The target is the lipoyl-binding domain of putative glycine cleavage system H protein 3 from Dictyostelium discoideum. The site spans several strands, their neighbouring loops and a helical edge, mixing nonpolar patches with acidic side chains.

Target sequence: TCTLGITKYASDQLKSIVNINLPDLNSTITRKQPFGNIESTKTVADLFSDVDGKAVLLNSDVIVDPTIVSHSPEDKGWLIKME

Starting antibody Fv: VH: QVQLQQSGADLVRPGASVKLSCTASGFTIAMKPIHWVKQRPEQGLEWIGRILALNGDIKYAPKFQDKATLTADTSSNTAYLQLSSLTSEDTAVYYCGRSYTNASWGQGTTLTVSS VL: DIVMTQSQKLMSTSVGDRVSITCKASQIVGKQVAWYQQKPGQSPKPLIYLASFRYTGVPDRFTGSGSGTDFTLTINNVQSDDLADYFCLQYRFFPFTFGAGTKLELK

Numbering is sequential along each chain. Binder residues are labelled heavy or light, and unlabelled residues belong to the target. All structures and outcomes come from computation, and none has been confirmed by experiment. Each variant is built on the incumbent, the best design so far.

## Heavy 55 and light 91

With heavy N55->K and light Y91->R, predicted binding is essentially unaffected. The lysine trades a hydrogen bond to the I63 backbone and packing on V64 for bonds to N19 and the V18 backbone and packing on P66. The arginine forms a salt bridge with D46, which the tyrosine only grazed. Gains and losses may cancel, and the starting design stays.

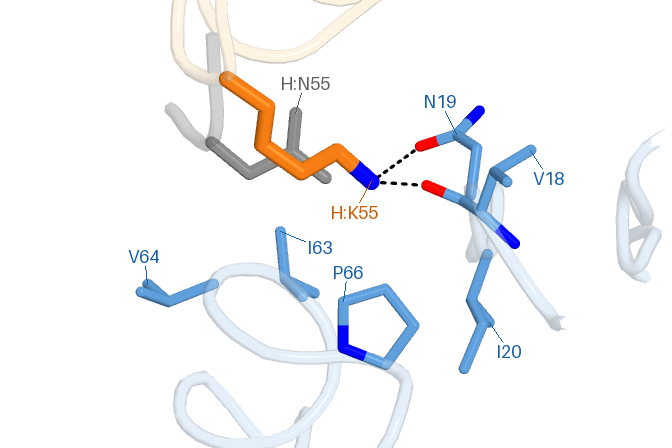
Heavy N55->K is shown near V18, N19, I63, V64 and P66, with the old side chain gray, the new one orange and target residues blue. Only one of the repeated predictions is pictured each time, with dashes for its possible hydrogen bonds; the text goes by what most predictions agree on, which may be fewer bonds.

## Heavy 55 and light 50

Pairing heavy N55->K with light L50->F is likely an improvement. The lysine leaves I63 and V64 for P66. The phenylalanine keeps the leucine's contacts with P34 and F48 and also reaches D46, suggesting that a broad ring covers this patch better. Both replacements are carried forward.

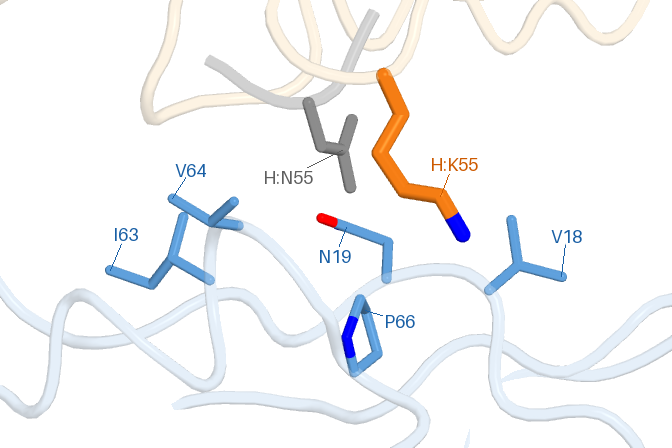
Heavy N55->K is shown with I63, V64 and P66.

## Light 91

Light Y91->R alone likely gives a better binder than the incumbent, and it is kept. The tyrosine skirted V44 and D46, and the arginine only brushes N37 and V44, so direct contacts do not explain the gain. The effect may be indirect: heavy Y100 now rests against P34 and D46, and heavy N102 hydrogen-bonds to D24.

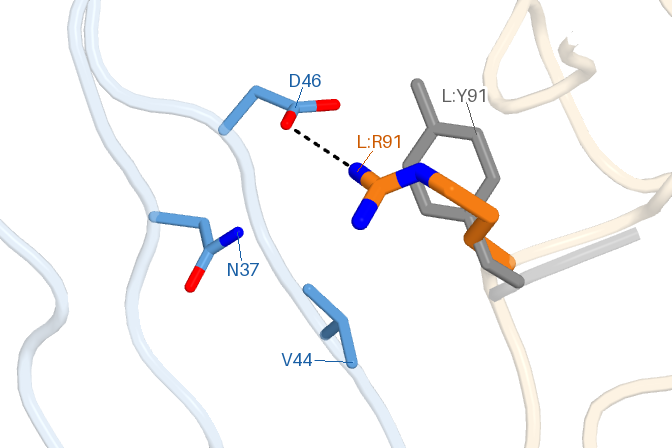
Light Y91->R is shown with N37, V44 and D46.

## Heavy 55 and 100, light 94

With heavy K55->R, heavy Y100->L and light F94->G, predicted binding suffers severely, and the complex cannot be modelled reliably. In the incumbent, heavy Y100 lies across P34, G36 and N37 and bonds to D46, while light F94 covers E39, K42 and V44. Removing both rings plausibly strips away central packing, though no single replacement can be blamed.

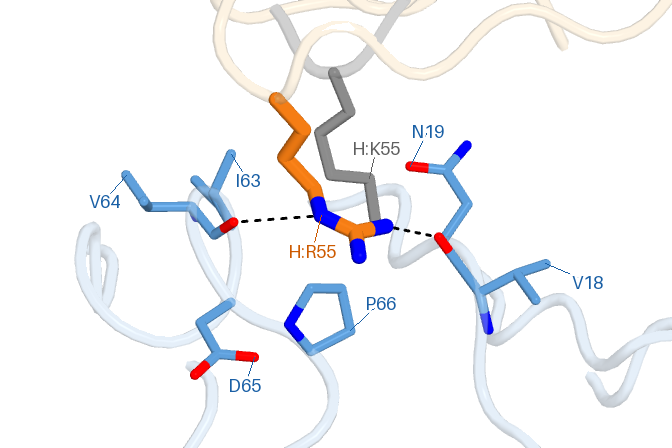
Heavy K55->R is shown with V18, N19 and P66.

## Light 94

Light F94->W is likely a wash. Tryptophan preserves the packing on E39, K42 and V44 and the backbone bond to K42. It adds a hydrogen bond to the S40 backbone, while heavy Y100 loses packing on D46. A larger ring seems tolerated without benefit, so phenylalanine stays.

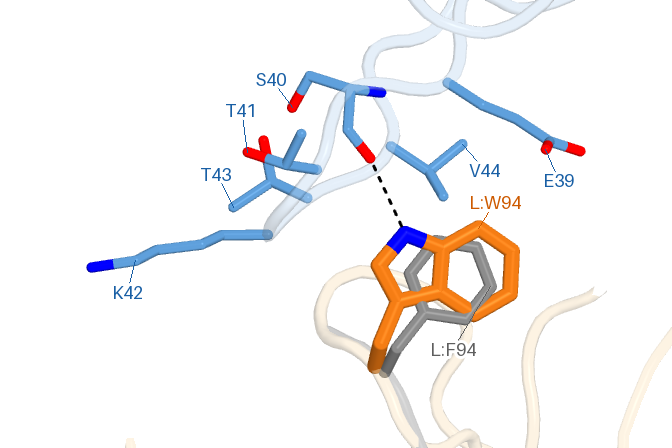
Light F94->W is shown with E39, S40, K42 and V44.

## Light 91 and 94

Light R91->Y with light F94->Q likely makes a poorer binder than the incumbent. Glutamine keeps the backbone bond to K42 and hydrogen-bonds to E39, but gives up the ring's packing. That may be a poor exchange, although undoing the favorable arginine at light 91 could also account for the decline.

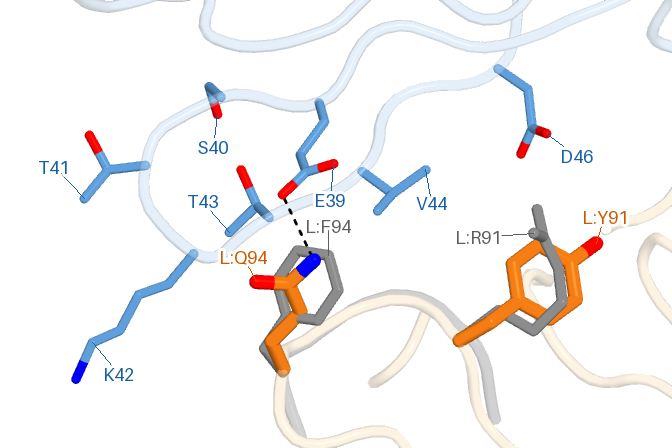
Light F94->Q and light R91->Y are shown with E39, K42, V44 and D46.

## Another pairing at light 91 and 94

With light R91->W and light F94->R, predicted binding suffers. The tryptophan settles against V44, and the new arginine makes a salt bridge with E39 and bonds to the S40 and T41 backbones. These gains apparently fail to repay the losses, which include the phenylalanine's packing, its backbone bond to K42 and some packing by heavy Y100.

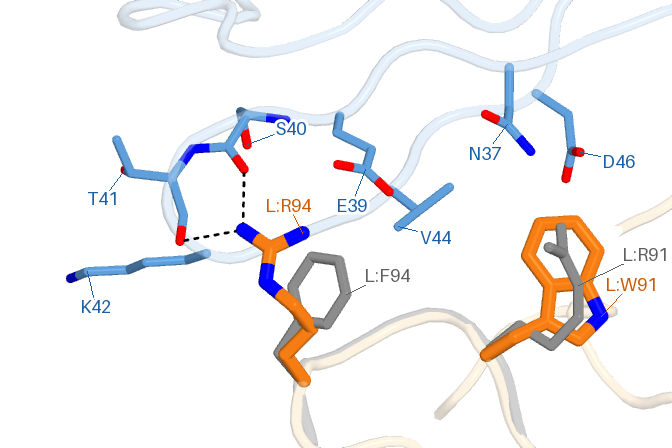
Light F94->R and light R91->W are shown with E39, S40, T41 and V44.

## Light 32, 50 and 94

Combining light Q32->S, light F50->L and light F94->I is likely a major setback. No dependable arrangement of the complex emerges. Serine is probably too short to reproduce the glutamine's bonds to D46 and the V44 backbone, and the other two replacements exchange flat rings for smaller, branched groups. Their shares of the loss cannot be separated.

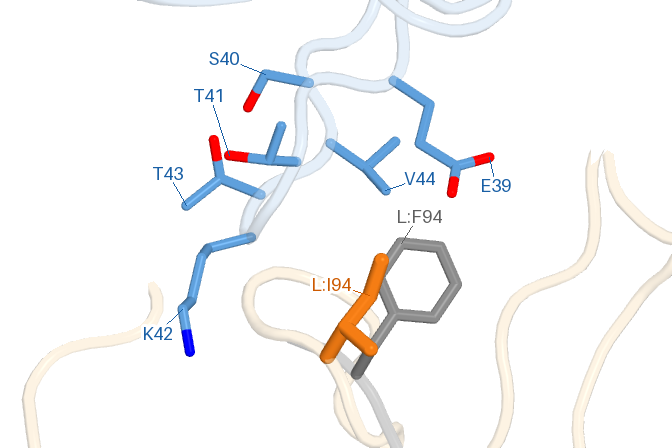
Light F94->I is shown with E39, K42 and V44.

## Heavy 33, 50 and 59

Heavy P33->F, heavy R50->Y and heavy K59->T likely yield a far poorer binder than the incumbent. Phenylalanine lies against N19, I20 and N21, where proline made little contact. Tyrosine replaces the E39 salt bridge with hydrogen bonds to E39 and N19, and threonine loses the lysine's bond to the T41 backbone. Contacts from heavy M31, L52 and N102 also disappear, so the new rings may disturb the surrounding fit.

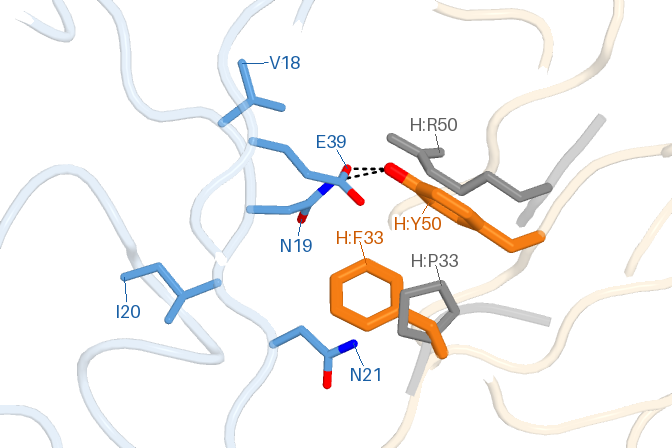
Heavy P33->F and heavy R50->Y are shown with N19, I20, N21 and E39.

## Light 50

With light F50->M, predicted binding suffers. Methionine touches P34, D46 and F48 just as phenylalanine does, so the partners alone offer no explanation. A rigid aromatic face probably fits against the rings of P34 and F48 better than a flexible chain.

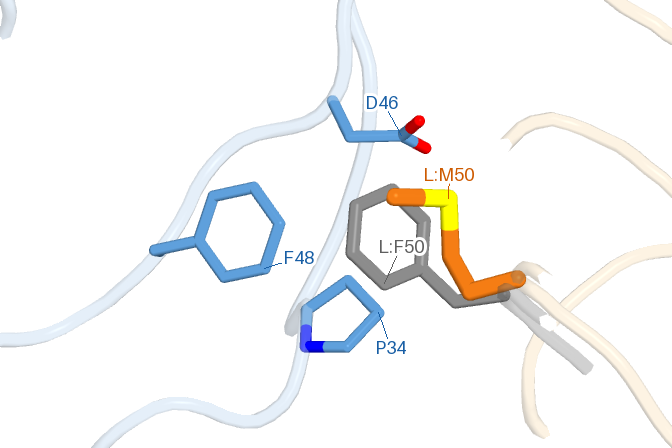
Light F50->M is shown with P34, D46 and F48.

## Heavy 32, light 50 and 92

The set of heavy K32->M, light F50->R and light R92->D is likely a large setback, and it leaves the binder's placement uncertain. Methionine cannot supply the lysine's salt bridge to D24 or its bond to the L22 backbone. Arginine brings charge to the P34 and F48 patch, and aspartate reverses a charge facing a generally acidic site. Any of these could contribute.

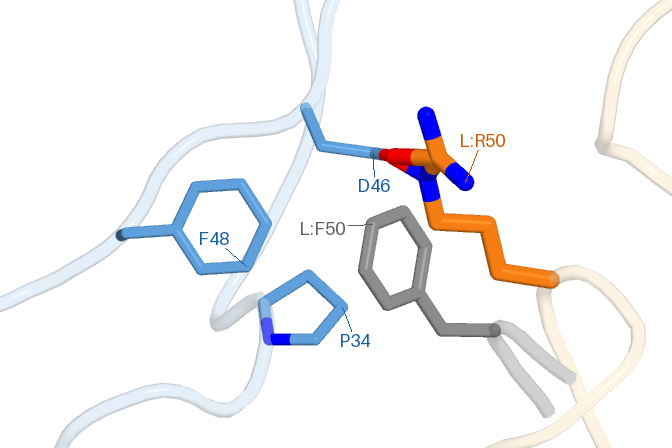
Light F50->R is shown with P34, D46 and F48.

## Heavy 55 and 100

Heavy K55->I with heavy Y100->W likely produces a poorer binder than the incumbent. Isoleucine touches V64 in place of V18 and P66. Tryptophan finds no stable contact where tyrosine engaged P34, G36, N37 and D46, and light Q32 also loses its bond to D46. The tyrosine's size and hydroxyl appear to suit this spot, though the pair does not isolate that effect.

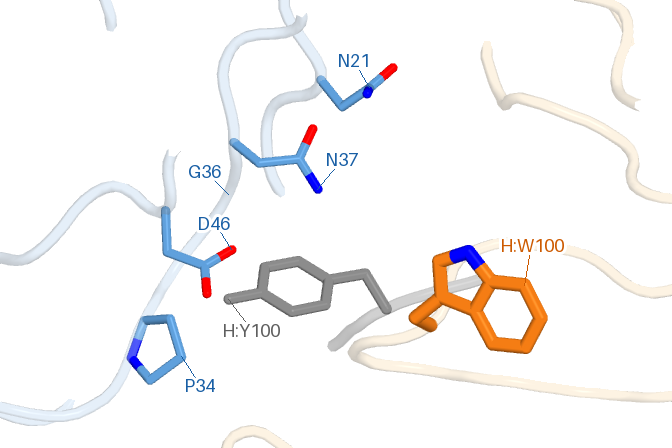
Heavy Y100->W is shown with P34, G36, N37 and D46.

## Heavy 55 and 98, light 53

Joining heavy K55->R, heavy R98->L and light F53->Y is likely a setback. The new arginine adds a bond to the I63 backbone, and the tyrosine adds one to the backbone of target K32. Leucine, however, forfeits the salt bridge to D24, while heavy N102 lets go of D24 and heavy K32 of L22. A looser hold on this loop is a plausible cause.

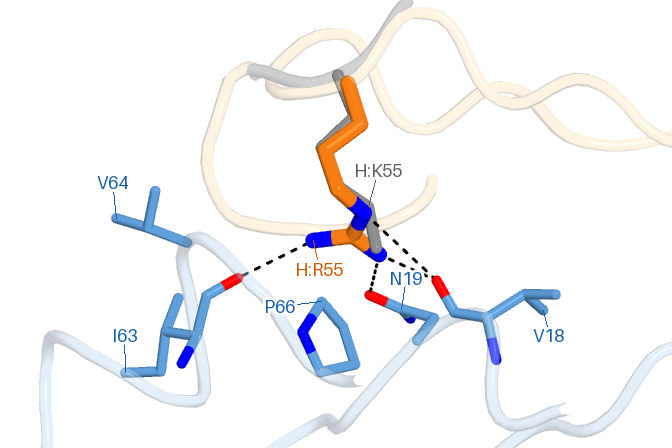
Heavy K55->R is shown with V18, I63 and P66.

## Heavy 50 and 102

With heavy R50->G and heavy N102->Q, predicted binding improves, and both enter the incumbent. Where asparagine simply hydrogen-bonded to D24, the longer glutamine lies against it and bonds to its backbone and to S27. Glycine surrenders the salt bridge to E39, which thus seems dispensable here. The gain could come from the glutamine's reach, from room freed at heavy 50, or from both.

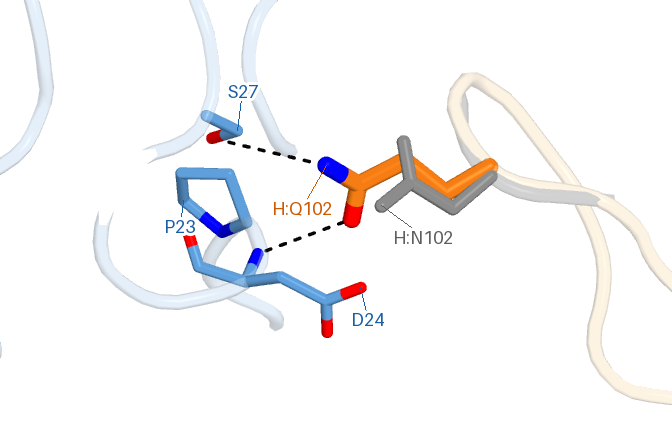
Heavy N102->Q is shown with P23, D24 and S27.

## Light 53 and 94

Light F53->E with light F94->E likely gives a much poorer binder than the incumbent, with no trustworthy model of the complex. The first replacement removes a ring from Q33 and P34. The second removes one from E39, K42, T43 and V44 and would put a negative charge beside E39, probably adding repulsion to lost packing.

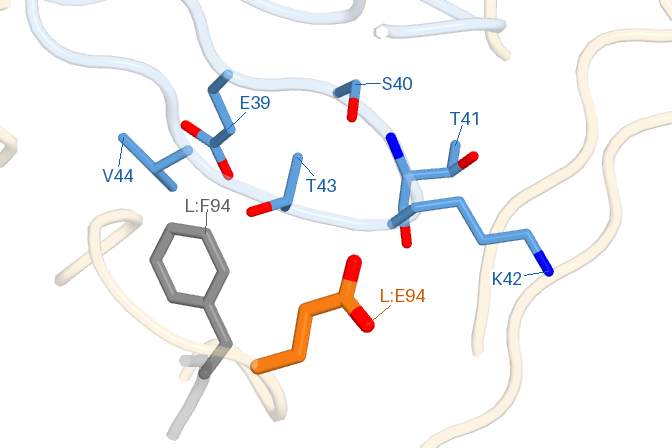
Light F94->E is shown with E39, K42, T43 and V44.

## Heavy 55 and 57, light 53

With heavy K55->N, heavy D57->N and light F53->E, predicted binding improves, and all three are kept. Heavy N55 leaves V18 and P66, regains the I63 backbone and V64, and bonds to N19. Heavy N57 retains a bond to N19, adds one to the V18 backbone and removes a negative charge near E39, which may relieve repulsion. Light E53 loses P34 but hydrogen-bonds to Q33. Its acceptance here points to light F94->E as the likelier cause of the preceding loss.

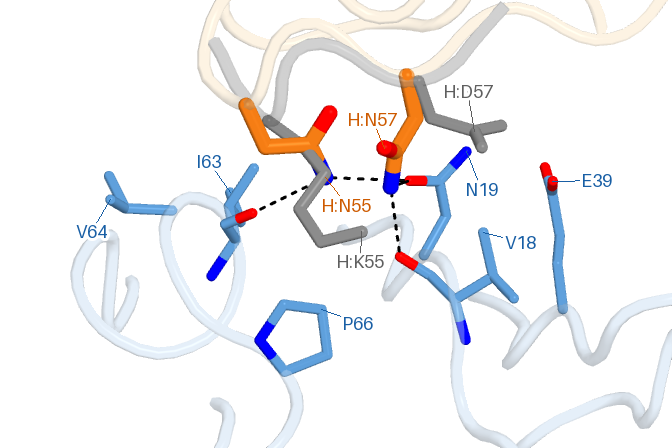
Heavy K55->N and heavy D57->N are shown with V18, N19, E39, I63 and V64.

## The resulting design

The best design carries heavy R50->G, D57->N and N102->Q, and light L50->F, F53->E and Y91->R. It is predicted to bind far better than the start, with a confidently modelled interface.

Final sequence: VH: QVQLQQSGADLVRPGASVKLSCTASGFTIAMKPIHWVKQRPEQGLEWIGGILALNGNIKYAPKFQDKATLTADTSSNTAYLQLSSLTSEDTAVYYCGRSYTQASWGQGTTLTVSS VL: DIVMTQSQKLMSTSVGDRVSITCKASQIVGKQVAWYQQKPGQSPKPLIYFASERYTGVPDRFTGSGSGTDFTLTINNVQSDDLADYFCLQRRFFPFTFGAGTKLELK

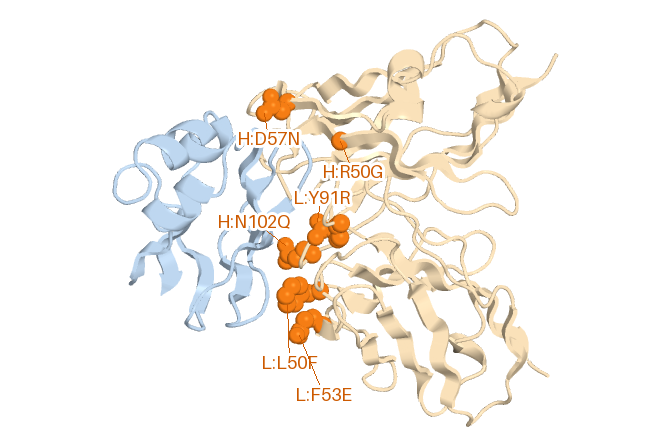
The whole complex is shown with the target pale blue, the binder pale orange and side chains that differ from the start as orange spheres.

## What the target wants

The predictions favor three aromatic anchors: phenylalanine at light 50 against P34 and F48, phenylalanine or tryptophan at light 94 over E39, K42 and V44, and tyrosine at heavy 100 bonding to D46. They also favor arginine at light 91, despite its scant direct contact.

Support for the polar rim comes only from combined replacements. It points to lysine at heavy 32, arginine at heavy 98 and glutamine at heavy 102 around D24, glutamine at light 32 beside D46, and neutral amides at heavy 55 and 57 near N19. Glycine is accommodated at heavy 50, as is glutamate at light 53.

The predictions disfavor variants that remove the anchoring rings, withdraw positive charge from D24, set an acid beside E39, or put rings at both heavy 33 and 50. Extra hydrogen bonds or salt bridges are not in themselves a reliable sign of better predicted binding.